# Side-chain substitutions in an antibody Fv against a YcfA-like protein

The site on this YcfA-like protein posed a problem of mixed chemistry: its strands interspersed lysines with a few hydrophobic side chains. A binder had to accommodate flexible positive charges while covering the nonpolar surface between them. All structures and binding effects described here were computed, and none was checked by experiment.

Target sequence: MGSKYPVLTPEEIIKLLEKFGFEKVSQKGSHVKYKKIGNPSRIVIIPMHKEIAKGTFKSILEQASIKLDDFLAQL

Starting Fv: VH: QVQLQQSGPEVVKPGASVKMSCKASGYTFTSYFMHWVRQKPGQGLDWIGYINIGKNLIDYDEKFKGKATLTSDTSTSTAYMELSSLRSEDTAVYYCARAGDDDDLLGYLAYWGQGTLVTVSS VL: DIVMTQSPDSLAVSLGERVTMNCKSSQSLLHEGMEDSYLAWYQQKPGQSPKLLIYWTSTRASGVPDRFSGSGSGTDFTLTISSVQAEDVAVYYCQQFLLNPTFGGGTKLEIK

Predicted complex (target, then binder):
Amino acid sequence: MGSKYPVLTPEEIIKLLEKFGFEKVSQKGSHVKYKKIGNPSRIVIIPMHKEIAKGTFKSILEQASIKLDDFLAQL
Amino acid sequence: QVQLQQSGPEVVKPGASVKMSCKASGYTFTSYFMHWVRQKPGQGLDWIGYINIGKNLIDYDEKFKGKATLTSDTSTSTAYMELSSLRSEDTAVYYCARAGDDDDLLGYLAYWGQGTLVTVSS
Amino acid sequence: DIVMTQSPDSLAVSLGERVTMNCKSSQSLLHEGMEDSYLAWYQQKPGQSPKLLIYWTSTRASGVPDRFSGSGSGTDFTLTISSVQAEDVAVYYCQQFLLNPTFGGGTKLEIK
């Protein structure tokens, strides 16, 4: 559903990920790798496109192990 | 020239702790992670963890949590690893290492120290 | 965790022979949108620290001779030495850097 997963820029997603404790650890081309230290540690790869497609946004949250409602509550 | 100079060999008894050093030169120390890698005699390479020097954030491989403690001193450009409660199976060479590019801090390891041999014997 | 499996454990060849050794990862190391994978190779000569040979699957590190080449994609990778020299006696390790680093068990190269 488009309303469940808003259209965000990679910069907006990164700002939110940083609030959850993620830090940049790698970049290759248009893709950046963010990591949250934990048990287990989580690694997310973010394409630096103008806008993040719904499916990509869902994949990012799955990699990060963050529920959508919790993520959007930090907007 | 990037250089990583490690402290000399240690011979210790079971139950002791050891703190080894890795002095960095030839680059901006705070801009990179320092990684640590163990190699037991005749065996392969085990990643221990890293310290993000600039943010003082540390991650460990699970099997080294509670065993290894990573710290750094930016005033001397030196990274440290302390190993606690040493046992005979902790006898190994311990390396510090840095990635080859500031865009790949958690990446491939282009620069290695010469290693610190820790021998645990009774 | 990504398990890295190398084969063979050891091999012995004559000087000048072509050698291949293999590395397999338990999950894909492919970089989306690029041909490269998150894979590196190291050489460790007796009594020395590991030395980076190859990164991003096939990029030779500075000072590494042309006889060393890397290839593969996703989960299956090879290191090739086109004409083995005496100084190539070493253990060779593969390493993934998609997640926290893990290394293969190594392949020991000897000269007959």

Residues were numbered sequentially along each chain. Binder residues are labeled VH or VL, and all others belong to the target. Initially, CDR-H3 hydrogen-bonded to the backbone of target V25 and Q27, CDR-H2 engaged K35, and VL lay against K28, K33, I43 and I45. Each variant was built on and compared with the template, the best design up to that point.

## Variant 1

VH G54E, L106W and Y108F with VL L99Q ranked better. VH L106 had contacted target V25 through side chain and backbone; tryptophan gave up the backbone hydrogen bond but spread across V25, K33 and I43. VL Q99 still touched I43, and VH 54 and 108 had no stable contacts before or after. The wider coverage may have helped, although no substitution was isolated. This variant became the template.

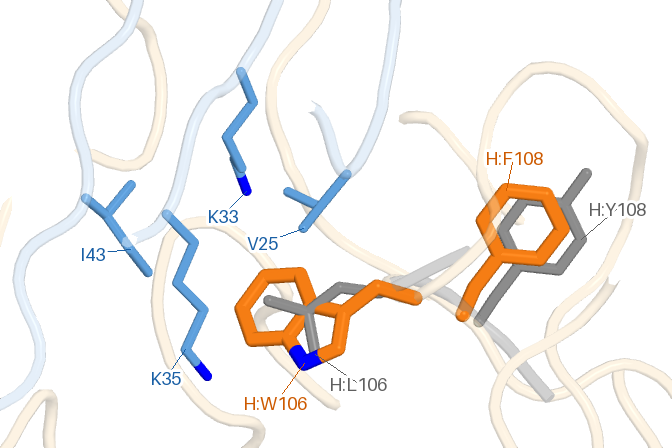
VH L106W and Y108F with target V25, K33, K35 and I43, showing old side chains in gray, new ones in orange and target residues in blue. These views use one predicted model apiece and draw its polar contacts as dashes; the text counts only contacts that most of the models share.

## Variant 2

VH W106A with VL F97D and L98F was predicted to bind better. VL D97 kept the backbone hydrogen bond to target K33 and added a salt bridge, while VL F98 traded its own bond to K33 for packing against I45. Alanine at VH 106 touched S26 in place of the tryptophan's three partners, and VH D103 gained a salt bridge to K24. The new charge pairs plausibly offset the lost ring. All three substitutions were carried forward.

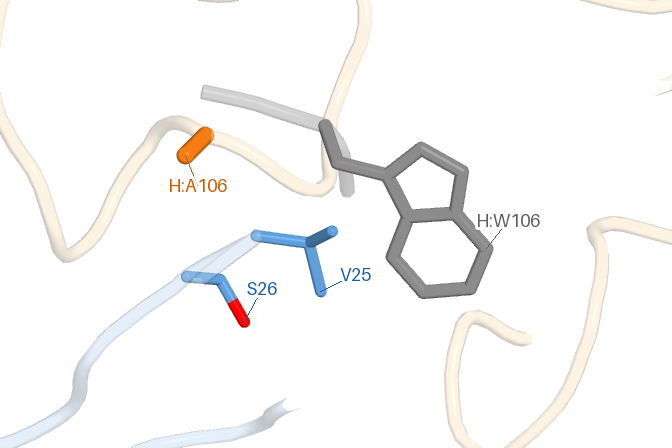
VH W106A with target V25 and S26, the old binder superimposed on the new pose.

## Variant 3

VH D59Y with VL Q99R ranked far worse, and no reliable complex emerged. VH D59 had formed a salt bridge to target K35 and a hydrogen bond to S41, and VL Q99 had rested on I43. Removing an acid and adding a base probably suited this lysine-rich face poorly.

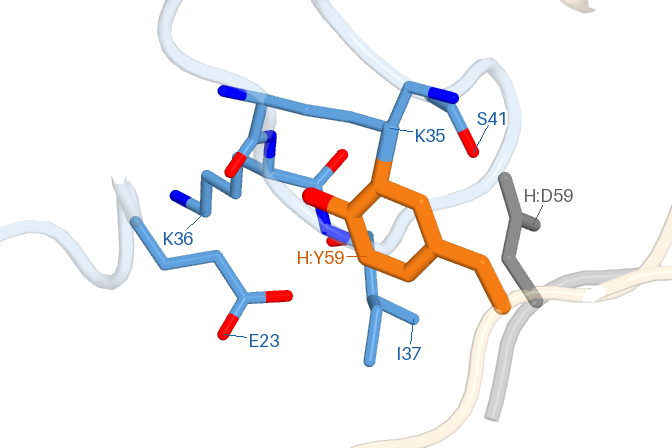
VH D59Y with target E23, K35, K36, I37 and S41.

## Variant 4

VH D59F and D103T were expected to reduce affinity sharply. Phenylalanine lay against target K35, I37 and S41 but could make neither of the aspartate's polar bonds. Threonine lost the K24 salt bridge and the Q27 backbone bond. Nonpolar contact apparently did not compensate.

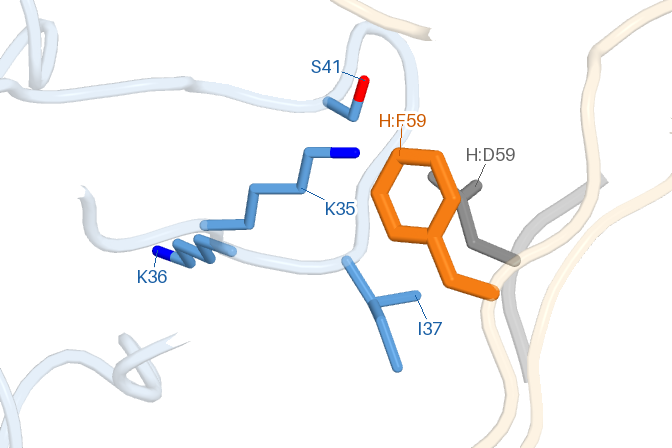
VH D59F with target K35, K36, I37 and S41.

## Variant 5

VH Y50E, I58V and D104Q with VL M34W were predicted to bind much worse. VH E50 replaced the tyrosine's packing and hydrogen bond to target K35 with a salt bridge, and VH 58 remained peripheral. However, VH 103 and 104 both lost their backbone bonds to Q27, the K24 salt bridge disappeared, and VL W34 kept H31 but released K28. A loosened CDR-H3 may have outweighed the new ion pair.

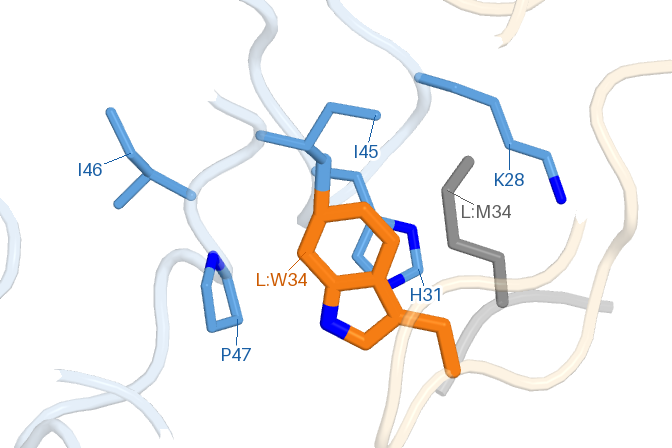
VL M34W with target K28, H31, I45, I46 and P47.

## Variant 6

VH Y50L with VL E32D, D36E and Y38Q ranked far below the template. Leucine only grazed target K35, and VL Q38 exchanged aromatic packing on K33 and I45 for a hydrogen bond to K33. VL E36 kept the K28 salt bridge without the packing, while VL 32 lost a marginal contact with H31. Reduced surface coverage was a likely cost.

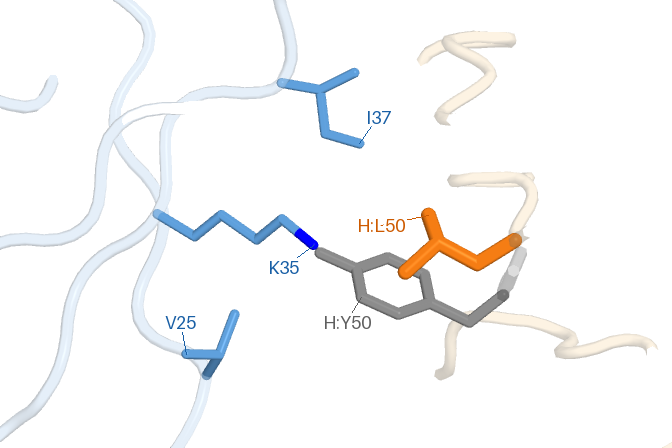
VH Y50L with target V25, K35 and I37.

## Variant 7

VL Y38E, F98N and N100D were expected to reduce affinity greatly. VL E38 and D100 formed salt bridges to target K33 and K35, but both aromatic contacts with I45 vanished, as did the VH D59 bond to S41. Extra acids seemingly could not substitute for covering the isoleucine.

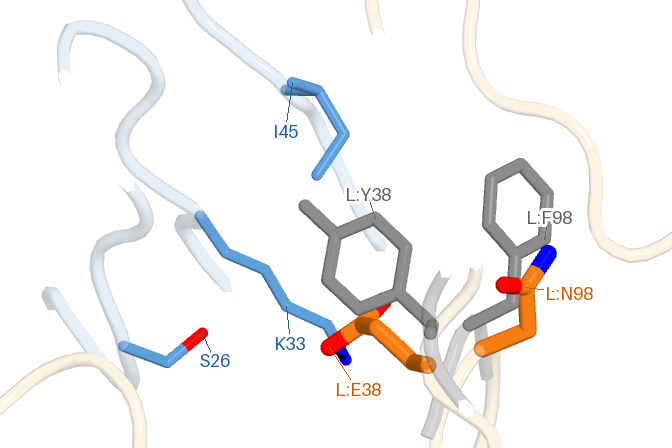
VL Y38E and F98N with target S26, K33 and I45.

## Variant 8

VH D59Y, D103S and D104N with VL G33F ranked far worse. VL F33 reached target I45, P47 and T56, where glycine had only brushed H31. Meanwhile, VH Y59 retained just I37, and CDR-H3 lost its K24 salt bridge and Q27 backbone bonds as VH N104 shifted toward K28 and G29. Removing three acids probably cost more than the new contacts returned.

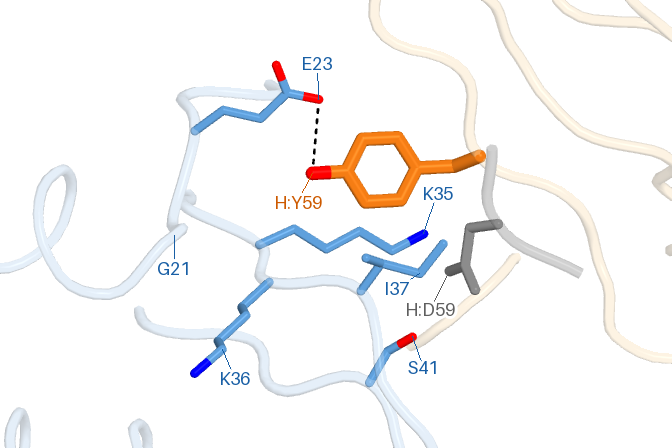
VH D59Y with target G21, E23, K35, K36, I37 and S41.

## Variant 9

With VH K55V and VL D36N, the Fv was predicted to bind far worse. Salt bridges from VH K55 to target E23 and from VL D36 to K28 both dwindled to marginal contacts. Since asparagine is close to aspartate in size, the result suggested a role for charge at one or both positions.

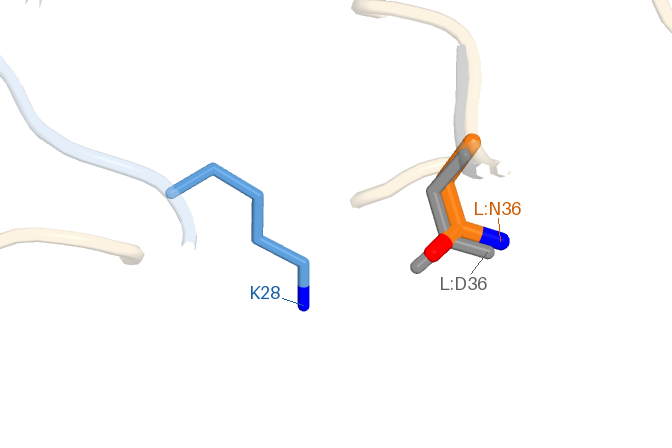
VL D36N with target K28.

## Variant 10

VH Y50F with VL M34T and Y38S ranked much worse. The substitutions removed the hydroxyl that had bonded to target K35 and shortened side chains covering K28, H31, K33 and I45. The complex could not be modeled with confidence, so the cause remained unresolved.

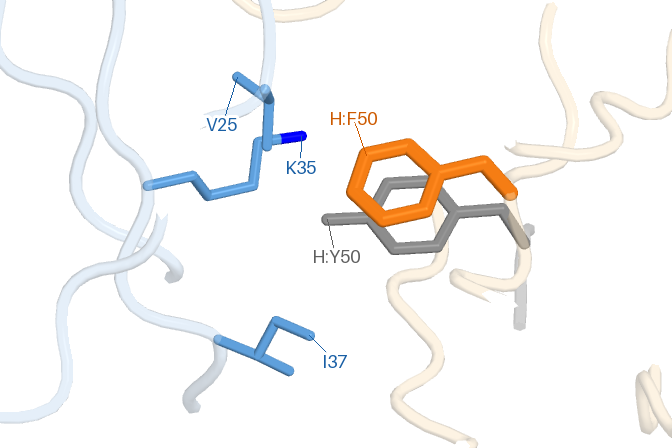
VH Y50F with target V25, K35 and I37.

## Variant 11

VH F33P and A106S with VL G33S and Y38N were expected to reduce affinity severely, and the binding geometry was uncertain. In the template, VH A106 had touched target S26 and VL G33 had skimmed H31. The likelier liability was losing the VH F33 ring from V25 and the VL Y38 ring from K33 and I45.

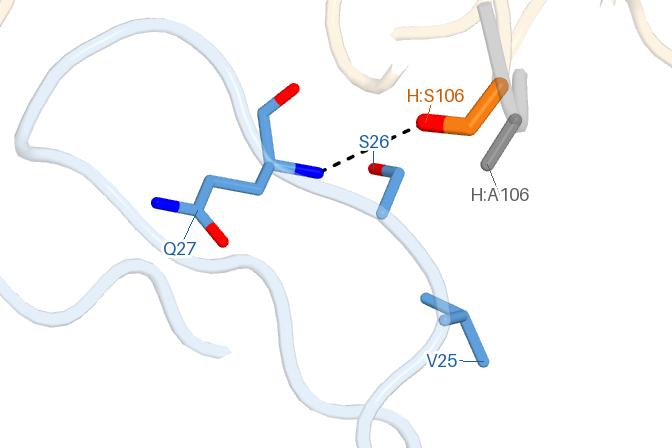
VH A106S with target V25, S26 and Q27.

## Variant 12

VH I58F with VL D36E and Y38L ranked far worse and yielded no dependable structure. VH I58 had been peripheral to target I37, and VL 36, the partner of K28, stayed acidic. Leucine may have lacked the tyrosine's reach across K33 and I45, but this could not be confirmed.

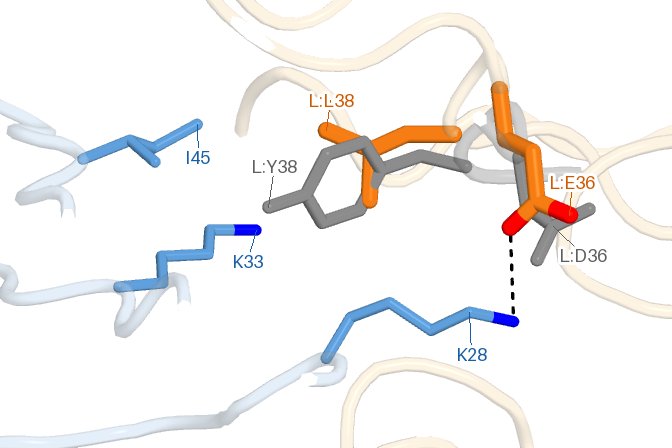
VL Y38L and D36E with target K28, K33 and I45.

## Variant 13

VH D104L with VL G33N and W56V was predicted to bind much worse. VH D104 had bonded to the target Q27 backbone, VL W56 had flanked K28, and VL G33 had lain near H31. Losing an acid and a ring around K28 was a possible cause, though no trustworthy placement was obtained.

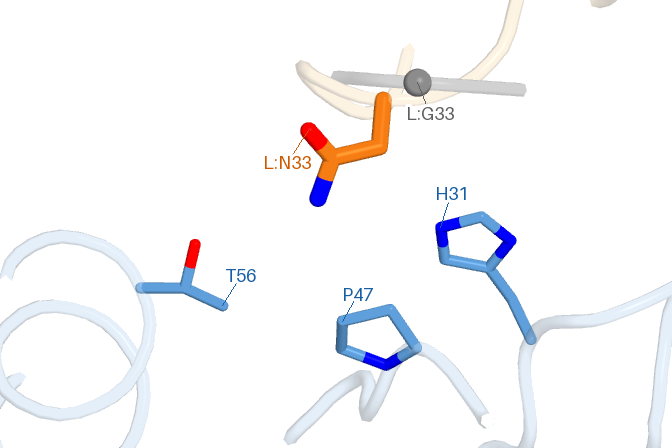
VL G33N with target H31, P47 and T56.

## Variant 14

VH D103E and A106W were expected to enhance affinity. Glutamate preserved the salt bridge to target K24 and the backbone bond to Q27, while tryptophan added V25 to the alanine's S26 contact. Framework VH K65 also gained a hydrogen bond to N39. Tryptophan's return suggested that variant 2 had advanced through its VL substitutions, although neither change here was tested alone. This variant became the template.

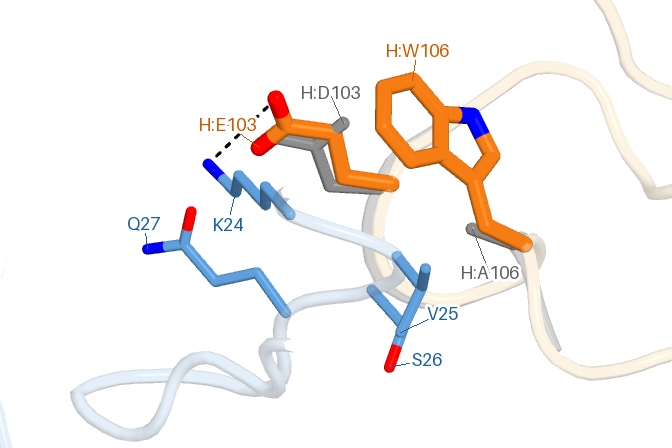
VH D103E and A106W with target K24, V25, S26 and Q27.

## Variant 15

VH Y50S with L57D ranked about level with the template, which was retained. Serine largely withdrew from target K35, and aspartate replaced a marginal leucine contact with a like charge near E23. The contacts did not explain this tolerance, which suggested that VH Y50 was not indispensable.

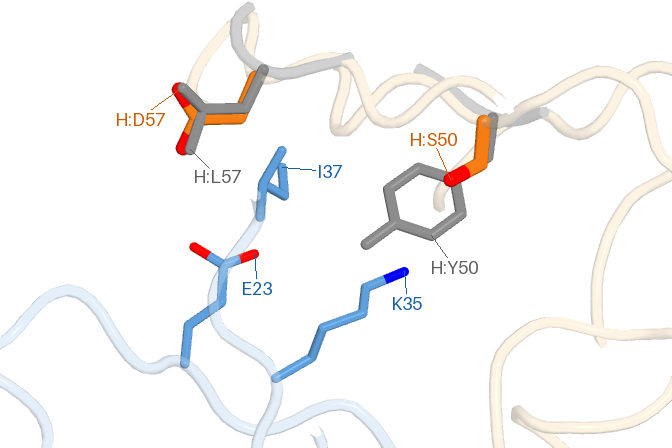
VH Y50S and L57D with target E23, K35 and I37.

## Variant 16

VH G107N with VL G33K, Y38W and D97N ranked far worse. VH N107 added hydrogen bonds to target S26 and K33, and VL W38 kept the tyrosine's partners while reaching S26. However, VL D97N removed the K33 salt bridge, and the new VL lysine found no stable partner. The shift toward positive charge may have dominated.

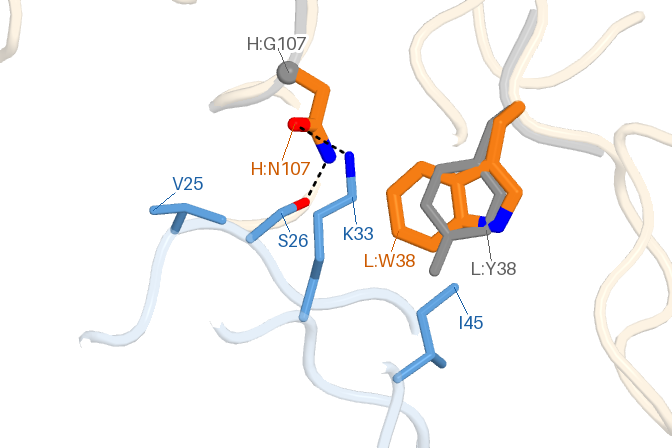
VL Y38W and VH G107N with target V25, S26, K33 and I45.

## Variant 17

VH Y50E and I58L with VL D36S were predicted to bind far worse. VH E50 again traded the tyrosine's contacts for a salt bridge to target K35, and VH 58 stayed marginal. VL S36 lost the salt bridge and packing with K28, consistent with variant 9, although a penalty from VH E50 could not be excluded.

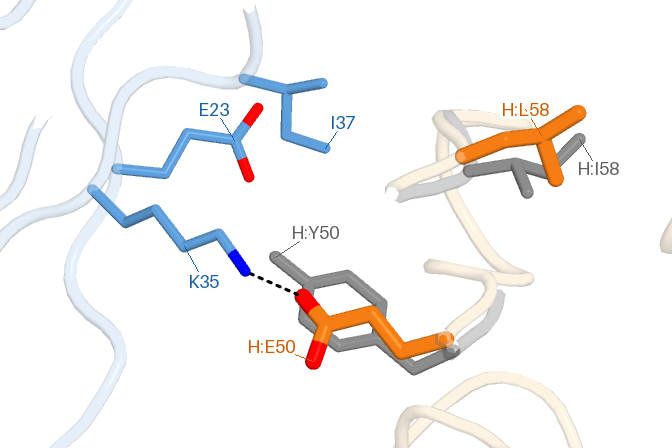
VH Y50E and I58L with target E23, K35 and I37.

## Final design and site requirements

Variant 14 was the best overall, ranking far better than the starting Fv with a confidently modeled interface. It carried VH G54E, D103E, L106W and Y108F, and VL F97D, L98F and L99Q.

Final Fv: VH: QVQLQQSGPEVVKPGASVKMSCKASGYTFTSYFMHWVRQKPGQGLDWIGYINIEKNLIDYDEKFKGKATLTSDTSTSTAYMELSSLRSEDTAVYYCARAGDDEDLWGFLAYWGQGTLVTVSS VL: DIVMTQSPDSLAVSLGERVTMNCKSSQSLLHEGMEDSYLAWYQQKPGQSPKLLIYWTSTRASGVPDRFSGSGSGTDFTLTISSVQAEDVAVYYCQQDFQNPTFGGGTKLEIK

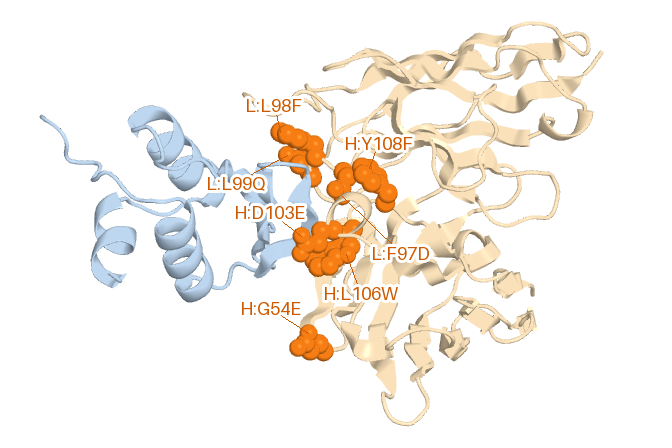
The final complex, with the target in pale blue, the binder in pale orange and side chains differing from the start as orange spheres.

The predictions favored an acid for each of four target lysines: VH E103 for K24, VL D36 for K28, VL D97 for K33 and VH D59 for K35. VH K55 supplied the opposite charge for E23. Aromatic side chains covered the intervening surface, with VH F33 and W106 on V25, VL Y38 and F98 on I45, and VL W56 joining VL M34 against K28. VH 103 and 104 held the Q27 backbone.

Because substitutions came in groups, these assignments remained inferences. The predictions nevertheless argued against neutralizing the paired acids, disturbing the CDR-H3 backbone bonds, or sacrificing the rings over I45 for more salt bridges. Every variant that replaced VH D59, VH D104, VL D36 or VL Y38 ranked far worse, even when the replacement was chemically similar.